Substitutions in an antibody Fv against a polyketide cyclase family protein

The target is a polyketide cyclase / dehydrase and lipid transport protein from Actinomycetota, or possibly one domain of it.

Target sequence, whose residues carry no prefix: MEKIRAEIVDTGIELFYKTQLDIKAPAKVIFDLIADPKNHQKIDGSGMLKGELKAPDRLYLGASFGMKMKYVIPYIIKNHVVEFEENKSLAWRHLMHNVWRYELVELDPRTTRVIQTWDGRKARSKWWVSDSYQWVPRAMAKTLVRLKEMAEKQVS

Starting Fv, numbered sequentially along the heavy (H:) and light (L:) chains: VH: EVQLVQSGAEVKKPGASVKVSCKASGYTDHAFPTHWVRQAPGQGLEWIGGINVAYRKRVYRRKFQGRVTMTADTSTSTVYMELSSLRSEDTAVYYCAREGEVFGFLVWGQGTLVTVSS VL: DVQVTQSPSSLSASVGDRVTITCRSSQSLLDDDGNNTLSWYLHKPGKAPQLLIYEASNRASGVPDRFSGSGSGTDFTLTISSLQPEDFATYYCMQDLQPILTFGQGTKVEIK

Computed backbone of the complex, before any changes:
């Protein structure tokens, strides 16, 4: 059984990670999945995201939402949506200024290239996130695979 | 609107350990580091170390390395600092402090007096 | 370690006086993003320290506008334009350029 893998793109830039995967679904299907905070746990490739907290039913520019997390012990993080272009891009900033971003590029009506980035270059204190290279790119790649599975199931 | 409430004063003998708690009230974001700062009698402020729960990173000042441990219990929104092998010069008021969206220590606990005497 | 040194160690002043405290760093406190990683705190006995200024010149929320910070790189100044009775305290600068954070030795501002 062949394993689906997202591409981890070498950016050559410290604290800036990029992954991508082509998903056989229209951009709208994929965007709507990401724009619903309840789906974040379902696609989370880190295994750490356990649910939403004080989140709207659908994200929008300037929305705030919390994430319930667990890595050995439970914790909470807060995010703010800083980029929201319907069916094209969605980004949120953590309060220490790390940015998660999705970009959707429709290759044809049934296939979308999904590009995910994590940007820690403007982190409040970079040395607190300096070990992120050990796990973040792999978690991002797993997230894209789970997003592919969920999106393609909806259109099949 | 976050407040930090610390555990009460402690009296310890040399060679013992102390564990000071720092509990956040209200909604808290554990991606911001929590720091510990002390002030011995007649001395200035001294940074001991910090913990970032979200990124599992602890940083201790070199003079405390091996004697200090910082931990967290996020189910109770509490961070702990344990200092072992206590000496009389460890007598101080110990503060927890939290970074916020701005740089610097925006929120402070009320302080915990630790007295080490024979 | 980055060291910060305050001047003066203490001063006496009257209500209404302009007070200036300096902080000098052993190396530049500019980070990779061009921010000065220097903050100022007020501390009174029996109370928790209070953040006054962050990033050298930005006033923390709720801090009166008589407090101002200036300087860049290695030389920084805290100014109190018109000293009030509640401003008699010890003032500290702190650098956070690197993981090991350091406070200045403090400047005690006393009533004349």
């Amino acid at each position: 059984m062949e394993k689906i893998r997202a591409e981890i793109v070498d950016t050559g830039i410290e604290l800036f990670y990029k992954t991508q995967l082509d998903i056989k679904a229209p951009a709208k299907v994929i965007f709507d999945l990401i724009a619903d905070p309840k789906n974040h746990q379902k696609i989370d490739g880190s295994g750490m995201l356990k649910g939403e907290l004080k989140a709207p039913d659908r994200l929008y520019l300037g929305a705030s939402f919390g994430m319930k997390m667990k890595y050995v012990i439970p914790y909470i993080i807060k995010n703010h949506v800083v980029e929201f272009e319907e069916n094209k891009s969605l980004a949120w900033r953590h309060l220490m200024h790390n940015v998660w971003r999705y970009e959707l590029v429709e290759l044809d009506p049934r296939t979308t290239r999904v590009i995910q980035t994590w940007d820690g270059r403007k982190a409040r204190s970079k040395w607190w996130v300096s070990d992120s290279y050990q796990w973040v790119p792999r978690a991002m790649a797993k997230t894209l695979v789970r997003l592919k599975e969920m999106a393609e199931k909806q259109v099949s | 609107e976050v407040q930090l409430v610390q555990s009460g004063a402690e009296v310890k003998k040399p060679g013992a350990s102390v564990k000071v708690s720092c509990k956040a009230s209200g909604y808290t974001d554990h991606a911001f580091p929590t720091h510990w700062v002390r002030q011995a009698p007649g001395q200035g402020l001294e940074w001991i170390g910090g913990i970032n729960v979200a990124y599992r990173k602890r940083v201790y000042r070199r003079k405390f390395q091996g004697r200090v441990t910082m931990t967290a219990d996020t189910s109770t929104s509490t961070v702990y600092m344990e200092l072992s092998s206590l000496r009389s010069e460890d007598t101080a008021v110990y503060y927890c402090a939290r970074e916020g969206e701005v740089f610097g220590f925006l929120v402070w606990g009320q302080g915990t007096l630790v007295t080490v005497s024979s | 370690d980055v060291q910060v040194t305050q001047s003066p160690s203490s001063l006496s002043a009257s209500v209404g006086d302009r007070v200036t405290i300096t902080c000098r760093s052993s190396q530049s406190l500019l980070d990779d993003d061009g921010n000065n990683t220097l903050s100022w705190y007020l501390h009174k006995p029996g109370k928790a320290p209070q953040l006054l200024i962050y990033e050298a010149s930005n006033r923390a929320s709720g801090v009166p506008d008589r407090f101002s910070g200036s300087g860049s790189g290695t030389d920084f100044t805290l100014t109190i334009s018109s000293l009030q009775p509640e401003d008699f305290a010890t003032y500290y600068c702190m650098q956070d350029l690197q993981p090991i954070l350091t406070f200045g030795q403090g400047t005690k501002v006393e009533i004349k």

All structures here are predictions, and each substitution's effect is inferred from them rather than measured.

(1) We begin with phenylalanine in place of H:Tyr55, in CDR-H2, and the mutant ranks worse than the start. The ring stays and the hydroxyl goes, which suggests that the hydroxyl is useful. Neither design is placed reliably on the target, so no contact can confirm this.

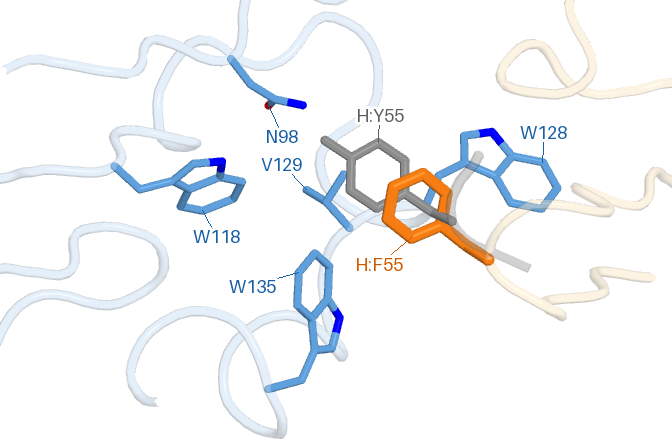
Phenylalanine (orange) in place of H:Tyr55 (gray), with target residues including Asn98, Trp128 and Trp135 in blue. Only one of the repeated predictions is pictured each time, with dashes for its possible hydrogen bonds; the discussion ignores those that don't recur across predictions.

(2) Next come leucine in place of H:Asn52 in CDR-H2 and proline in place of H:Phe103 in CDR-H3. The ranking hardly moves. The leucine rests against target Trp128 and the proline against Arg124, but these contacts bring no evident advantage, and the start remains the incumbent.

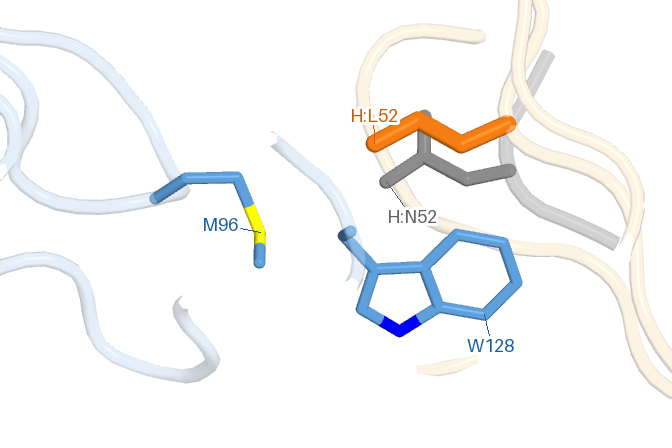
Leucine in place of H:Asn52, with target Met96 and Trp128.

(3) Within CDR-H3, phenylalanine in place of H:Glu101 with histidine in place of H:Phe103 is expected to hurt. The loop loses a negative charge and gains a ring, but without a dependable model of the complex we cannot say which change matters.

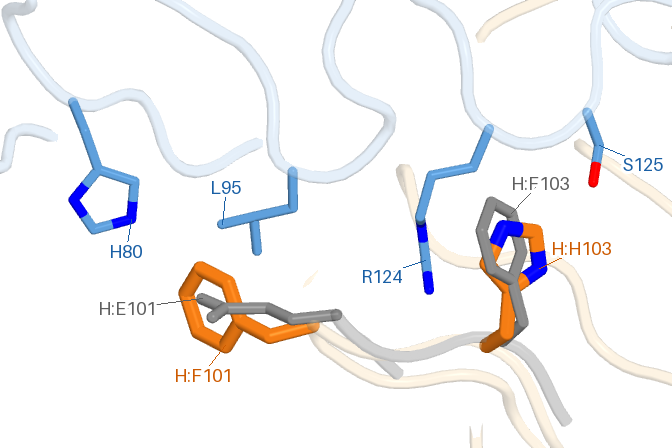
Phenylalanine at H:101 and histidine at H:103, with target His80, Leu95 and Arg124.

(4) Tryptophan in place of H:Phe103 ranks level with the incumbent. The larger ring lies against target Arg124. Aromatic rings often pair well with arginine, yet the extra surface seems to add nothing here.

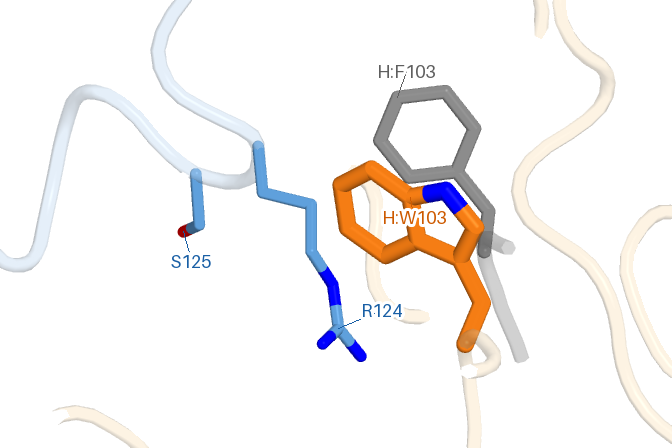
Tryptophan in place of H:Phe103, with target Arg124 and Ser125.

(5) With arginine in place of H:Tyr55, the predicted effect is negative. A flexible, charged side chain may be a poor stand-in for the aromatic ring, though the binding geometry is too uncertain to show why.

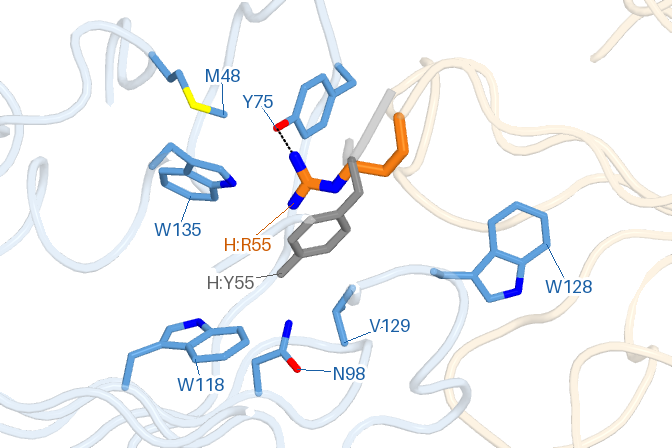
Arginine in place of H:Tyr55, with target Tyr75, Trp128 and Trp135.

(6) Turning to CDR-L1, asparagine in place of L:Asp33 is predicted to bind better. The Fv now has a defined position, with the asparagine touching target Lys122 and hydrogen bonding to its backbone. An amide can donate a hydrogen bond where a carboxylate cannot, which may explain the gain. This mutant becomes the incumbent.

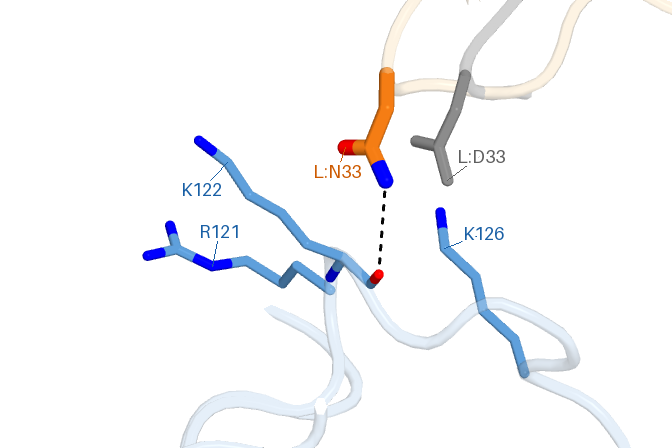
Asparagine in place of L:Asp33, with target Arg121, Lys122 and Lys126.

(7) Now we take tyrosine in place of H:Ile51, asparagine in place of H:Arg56, proline in place of H:Phe103 and leucine in place of L:Pro99. Together they are computed to be favorable. In CDR-L3, where proline met only target Trp127, L:Leu99 also reaches Lys126 and Ser130, and its backbone hydrogen bonds to Trp127, plausibly through the NH that proline lacks. In CDR-H2, H:Asn56 keeps target Tyr71 but gives up Trp135, and H:51 stays peripheral. H:103 still meets Arg124. The Fv shifts, bringing H:Pro33, H:His35 and H:Asn52 onto Trp127, while H:Asp29 loses Ile77, Lys78 and His94. No single substitution can take the credit, and all four carry forward.

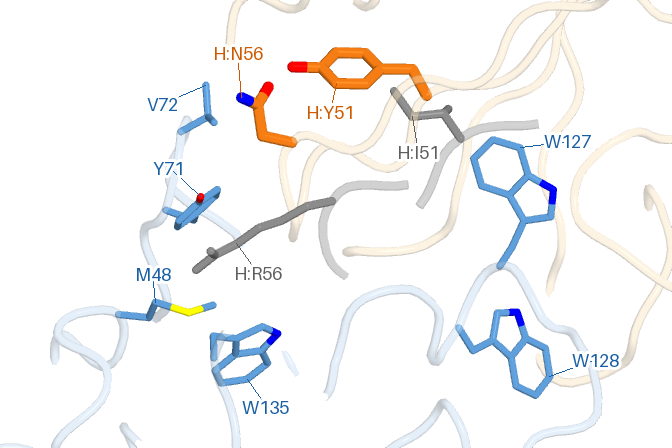
Asparagine at H:56 and tyrosine at H:51, with target Tyr71, Val72, Trp127, Trp128 and Trp135.

(8) Arginine in place of H:Tyr55 returns, alongside tyrosine in place of L:Leu97 in CDR-L3, and the predicted effect is neutral. Arginine leans on target Trp135 as tyrosine did, and either residue at L:97 only grazes Lys126. The contrast with mutant 5 suggests that the cost of arginine depends on its surroundings.

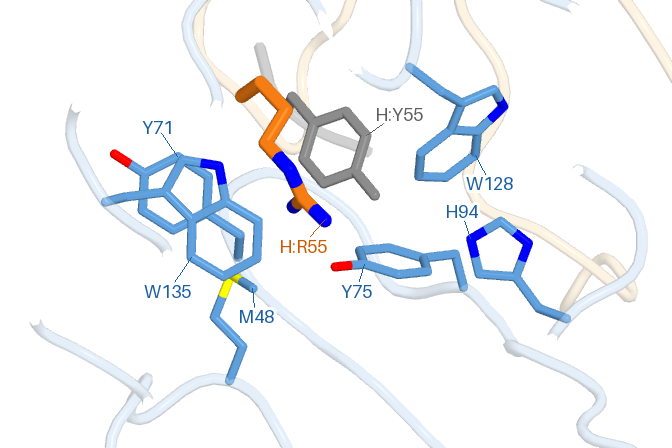
Arginine in place of H:Tyr55, with target Tyr71, Trp128 and Trp135.

(9) What about tryptophan in place of H:Tyr55? It ranks about the same. The bigger ring preserves the contact with target Trp135, while neighboring H:Asn56 loses Tyr71. We keep the incumbent.

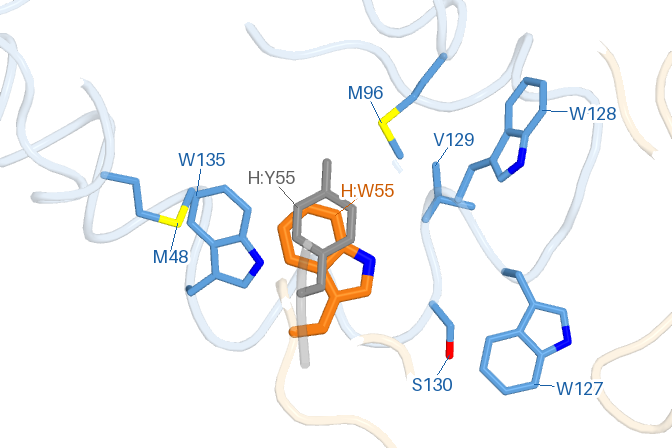
Tryptophan in place of H:Tyr55, with target Met96, Trp128 and Trp135.

(10) Phenylalanine in place of L:Asp32, in CDR-L1, ranks far worse. The aspartate only brushes target Lys126, yet the mutant has no reliable placement. A negative charge near that lysine may matter more than so light a contact implies, or the ring may not fit.

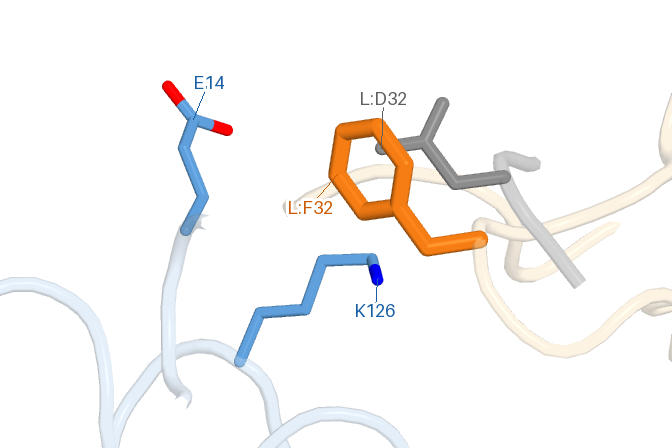
Phenylalanine in place of L:Asp32, with target Glu14 and Lys126.

(11) This mutant has tryptophan in place of both H:His35 and L:Asp32, phenylalanine in place of H:Ala54 and leucine in place of L:Gln98. It is predicted to bind much worse, and its position becomes uncertain. In the incumbent, H:His35 of CDR-H1 sits against target Trp127 and H:Ala54 of CDR-H2 against Tyr75, while both light chain residues skim Lys126. Crowding is plausible, although mutant 10 suggests that replacing L:Asp32 could be enough.

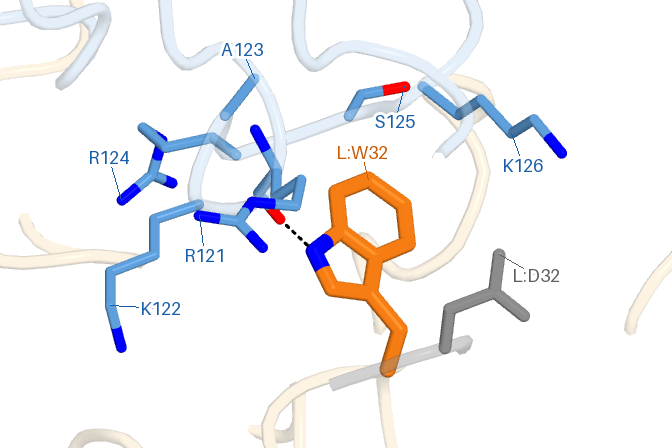
Tryptophan in place of L:Asp32, with target Arg121 through Lys126.

(12) Phenylalanine in place of H:Glu101 with isoleucine in place of L:Leu99 is expected to hurt badly. The glutamate lay against target Leu95, and the leucine against Lys126, Trp127 and Ser130; now no trustworthy arrangement emerges. Isoleucine branches nearer the backbone and may fit poorly, but H:Phe101 also appeared in the unfavorable mutant 3, so either could be responsible.

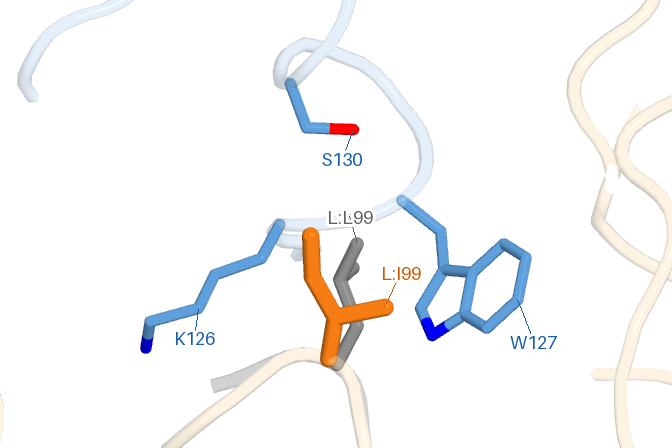
Isoleucine in place of L:Leu99, with target Lys126, Trp127 and Ser130.

(13) Here we have tryptophan in place of H:Ala31, in CDR-H1, and tyrosine in place of each of H:Glu99, H:Glu101 and L:Leu97. The set is computed to be unfavorable. H:99 trades a hydrogen bond to target Trp128 for a faint touch on Ser125, and H:101 moves from Leu95 to Lys78. H:31 stays on Tyr75, and L:97 remains marginal. Losing that bond and two acidic groups from CDR-H3 is a possible cause.

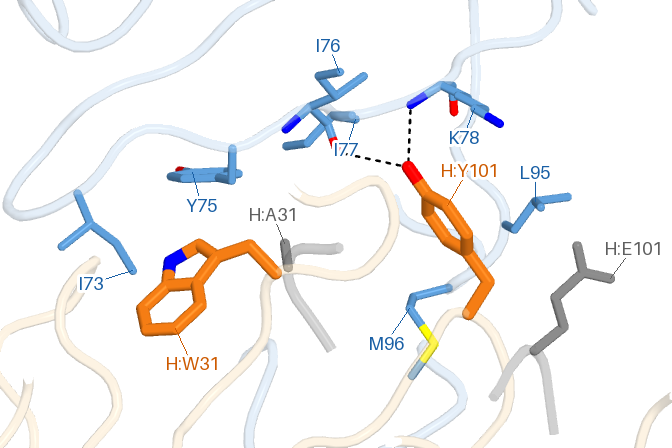
Tryptophan at H:31 and tyrosine at H:101, with target Tyr75, Lys78 and Leu95.

(14) With alanine in place of H:Phe32 in CDR-H1 and proline in place of L:Ile100 in CDR-L3, the predicted effect is strongly positive. The phenylalanine pressed on target Met96, whereas the alanine scarcely reaches Leu95, and L:100 has no consistent target contact before or after. The Fv shifts again: H:Pro33, H:His35 and H:Trp47 leave Trp127, H:Asp29 regains its hydrogen bond to the Lys78 backbone, and H:His30 meets Tyr75 and bonds to the Ile76 backbone. Removing the ring may let CDR-H1 settle along this strand, and proline may stiffen CDR-L3, but we cannot separate their effects. Both enter the new incumbent.

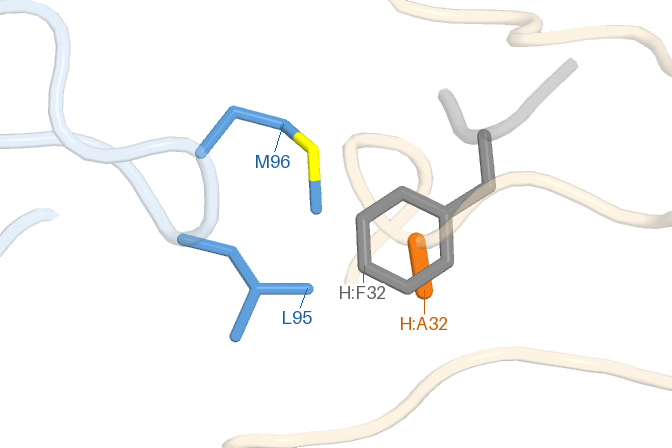
Alanine in place of H:Phe32, with target Leu95 and Met96.

(15) Asparagine in place of H:Asp29, also in CDR-H1, is predicted to bind far worse. The hydrogen bond to the target's Lys78 backbone disappears, and the asparagine lies against Ile77 instead. Contacts form elsewhere with Val72, Tyr75 and Ile76, but H:Pro33 loses Met96, H:Tyr55 its bond to His94, and H:Glu101 its backbone bond to Arg124. The carboxylate apparently helps hold the wider interface in register.

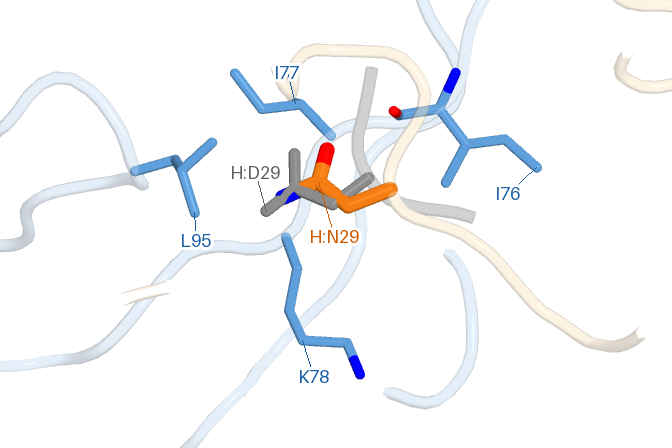
Asparagine in place of H:Asp29, with target Ile76, Ile77 and Lys78.

(16) Leucine in place of H:Ala31 ranks worse than the incumbent. Alanine touches only target Ile77, while leucine adds His94, Leu95 and Met96. These extra contacts do not explain the decline; perhaps the larger side chain is awkward to accommodate.

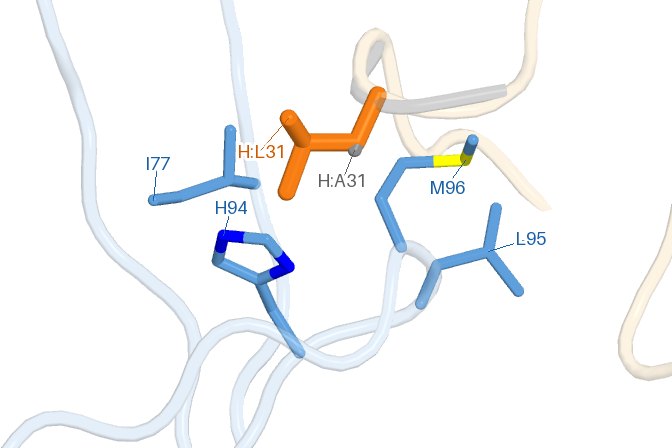
Leucine in place of H:Ala31, with target Ile77, His94, Leu95 and Met96.

The best design overall is mutant 14, which ranks far better than the start. It carries H:Ala32, H:Tyr51, H:Asn56, H:Pro103, L:Asn33, L:Leu99 and L:Pro100, and its interface is predicted with confidence.

Its sequence: VH: EVQLVQSGAEVKKPGASVKVSCKASGYTDHAAPTHWVRQAPGQGLEWIGGYNVAYNKRVYRRKFQGRVTMTADTSTSTVYMELSSLRSEDTAVYYCAREGEVPGFLVWGQGTLVTVSS VL: DVQVTQSPSSLSASVGDRVTITCRSSQSLLDDNGNNTLSWYLHKPGKAPQLLIYEASNRASGVPDRFSGSGSGTDFTLTISSLQPEDFATYYCMQDLQLPLTFGQGTKVEIK

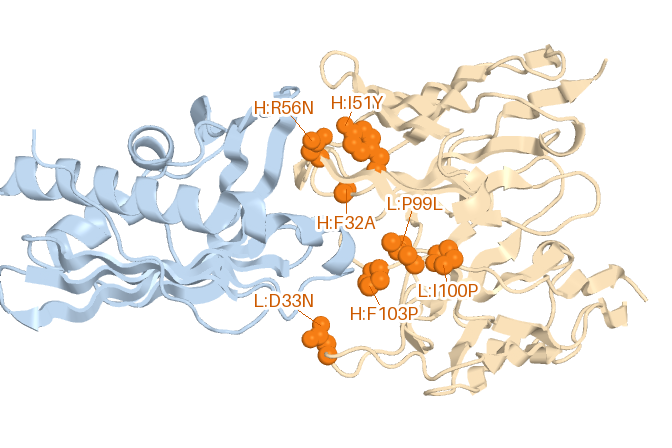
The final complex, with the target pale blue, the Fv pale orange and side chains that differ from the start as orange spheres.

So what does this target want from a binder? The predictions favor nonpolar and aromatic cover for its helical tryptophans: L:Leu99, L:Leu101 and H:Val59 on Trp127, and H:Pro33, H:His35 and H:Tyr55 among those on Trp128. H:Tyr55 also hydrogen bonds to His94 and Asn98, and no replacement tried there ranks better.

Around that patch, they favor matched polar groups. H:Glu99 forms a salt bridge with target Arg124, which the CDR-H3 backbone also holds, while L:Asp32 pairs with Lys126 and H:Lys57 with Asp131. The target's backbone offers further anchors: Lys78 for an aspartate at H:29, Ile76 for a histidine at H:30, and Lys122 for an asparagine at L:33. The choice between acid and amide thus runs in opposite directions at H:29 and L:33.

Finally, the predictions favor a small side chain at H:31 and, on the evidence of a paired substitution, at H:32. They argue against aromatic rings at L:32 and, less certainly, in place of the CDR-H3 glutamates. On this modelled surface, bulk is best avoided where it costs a well-placed charge or hydrogen bond.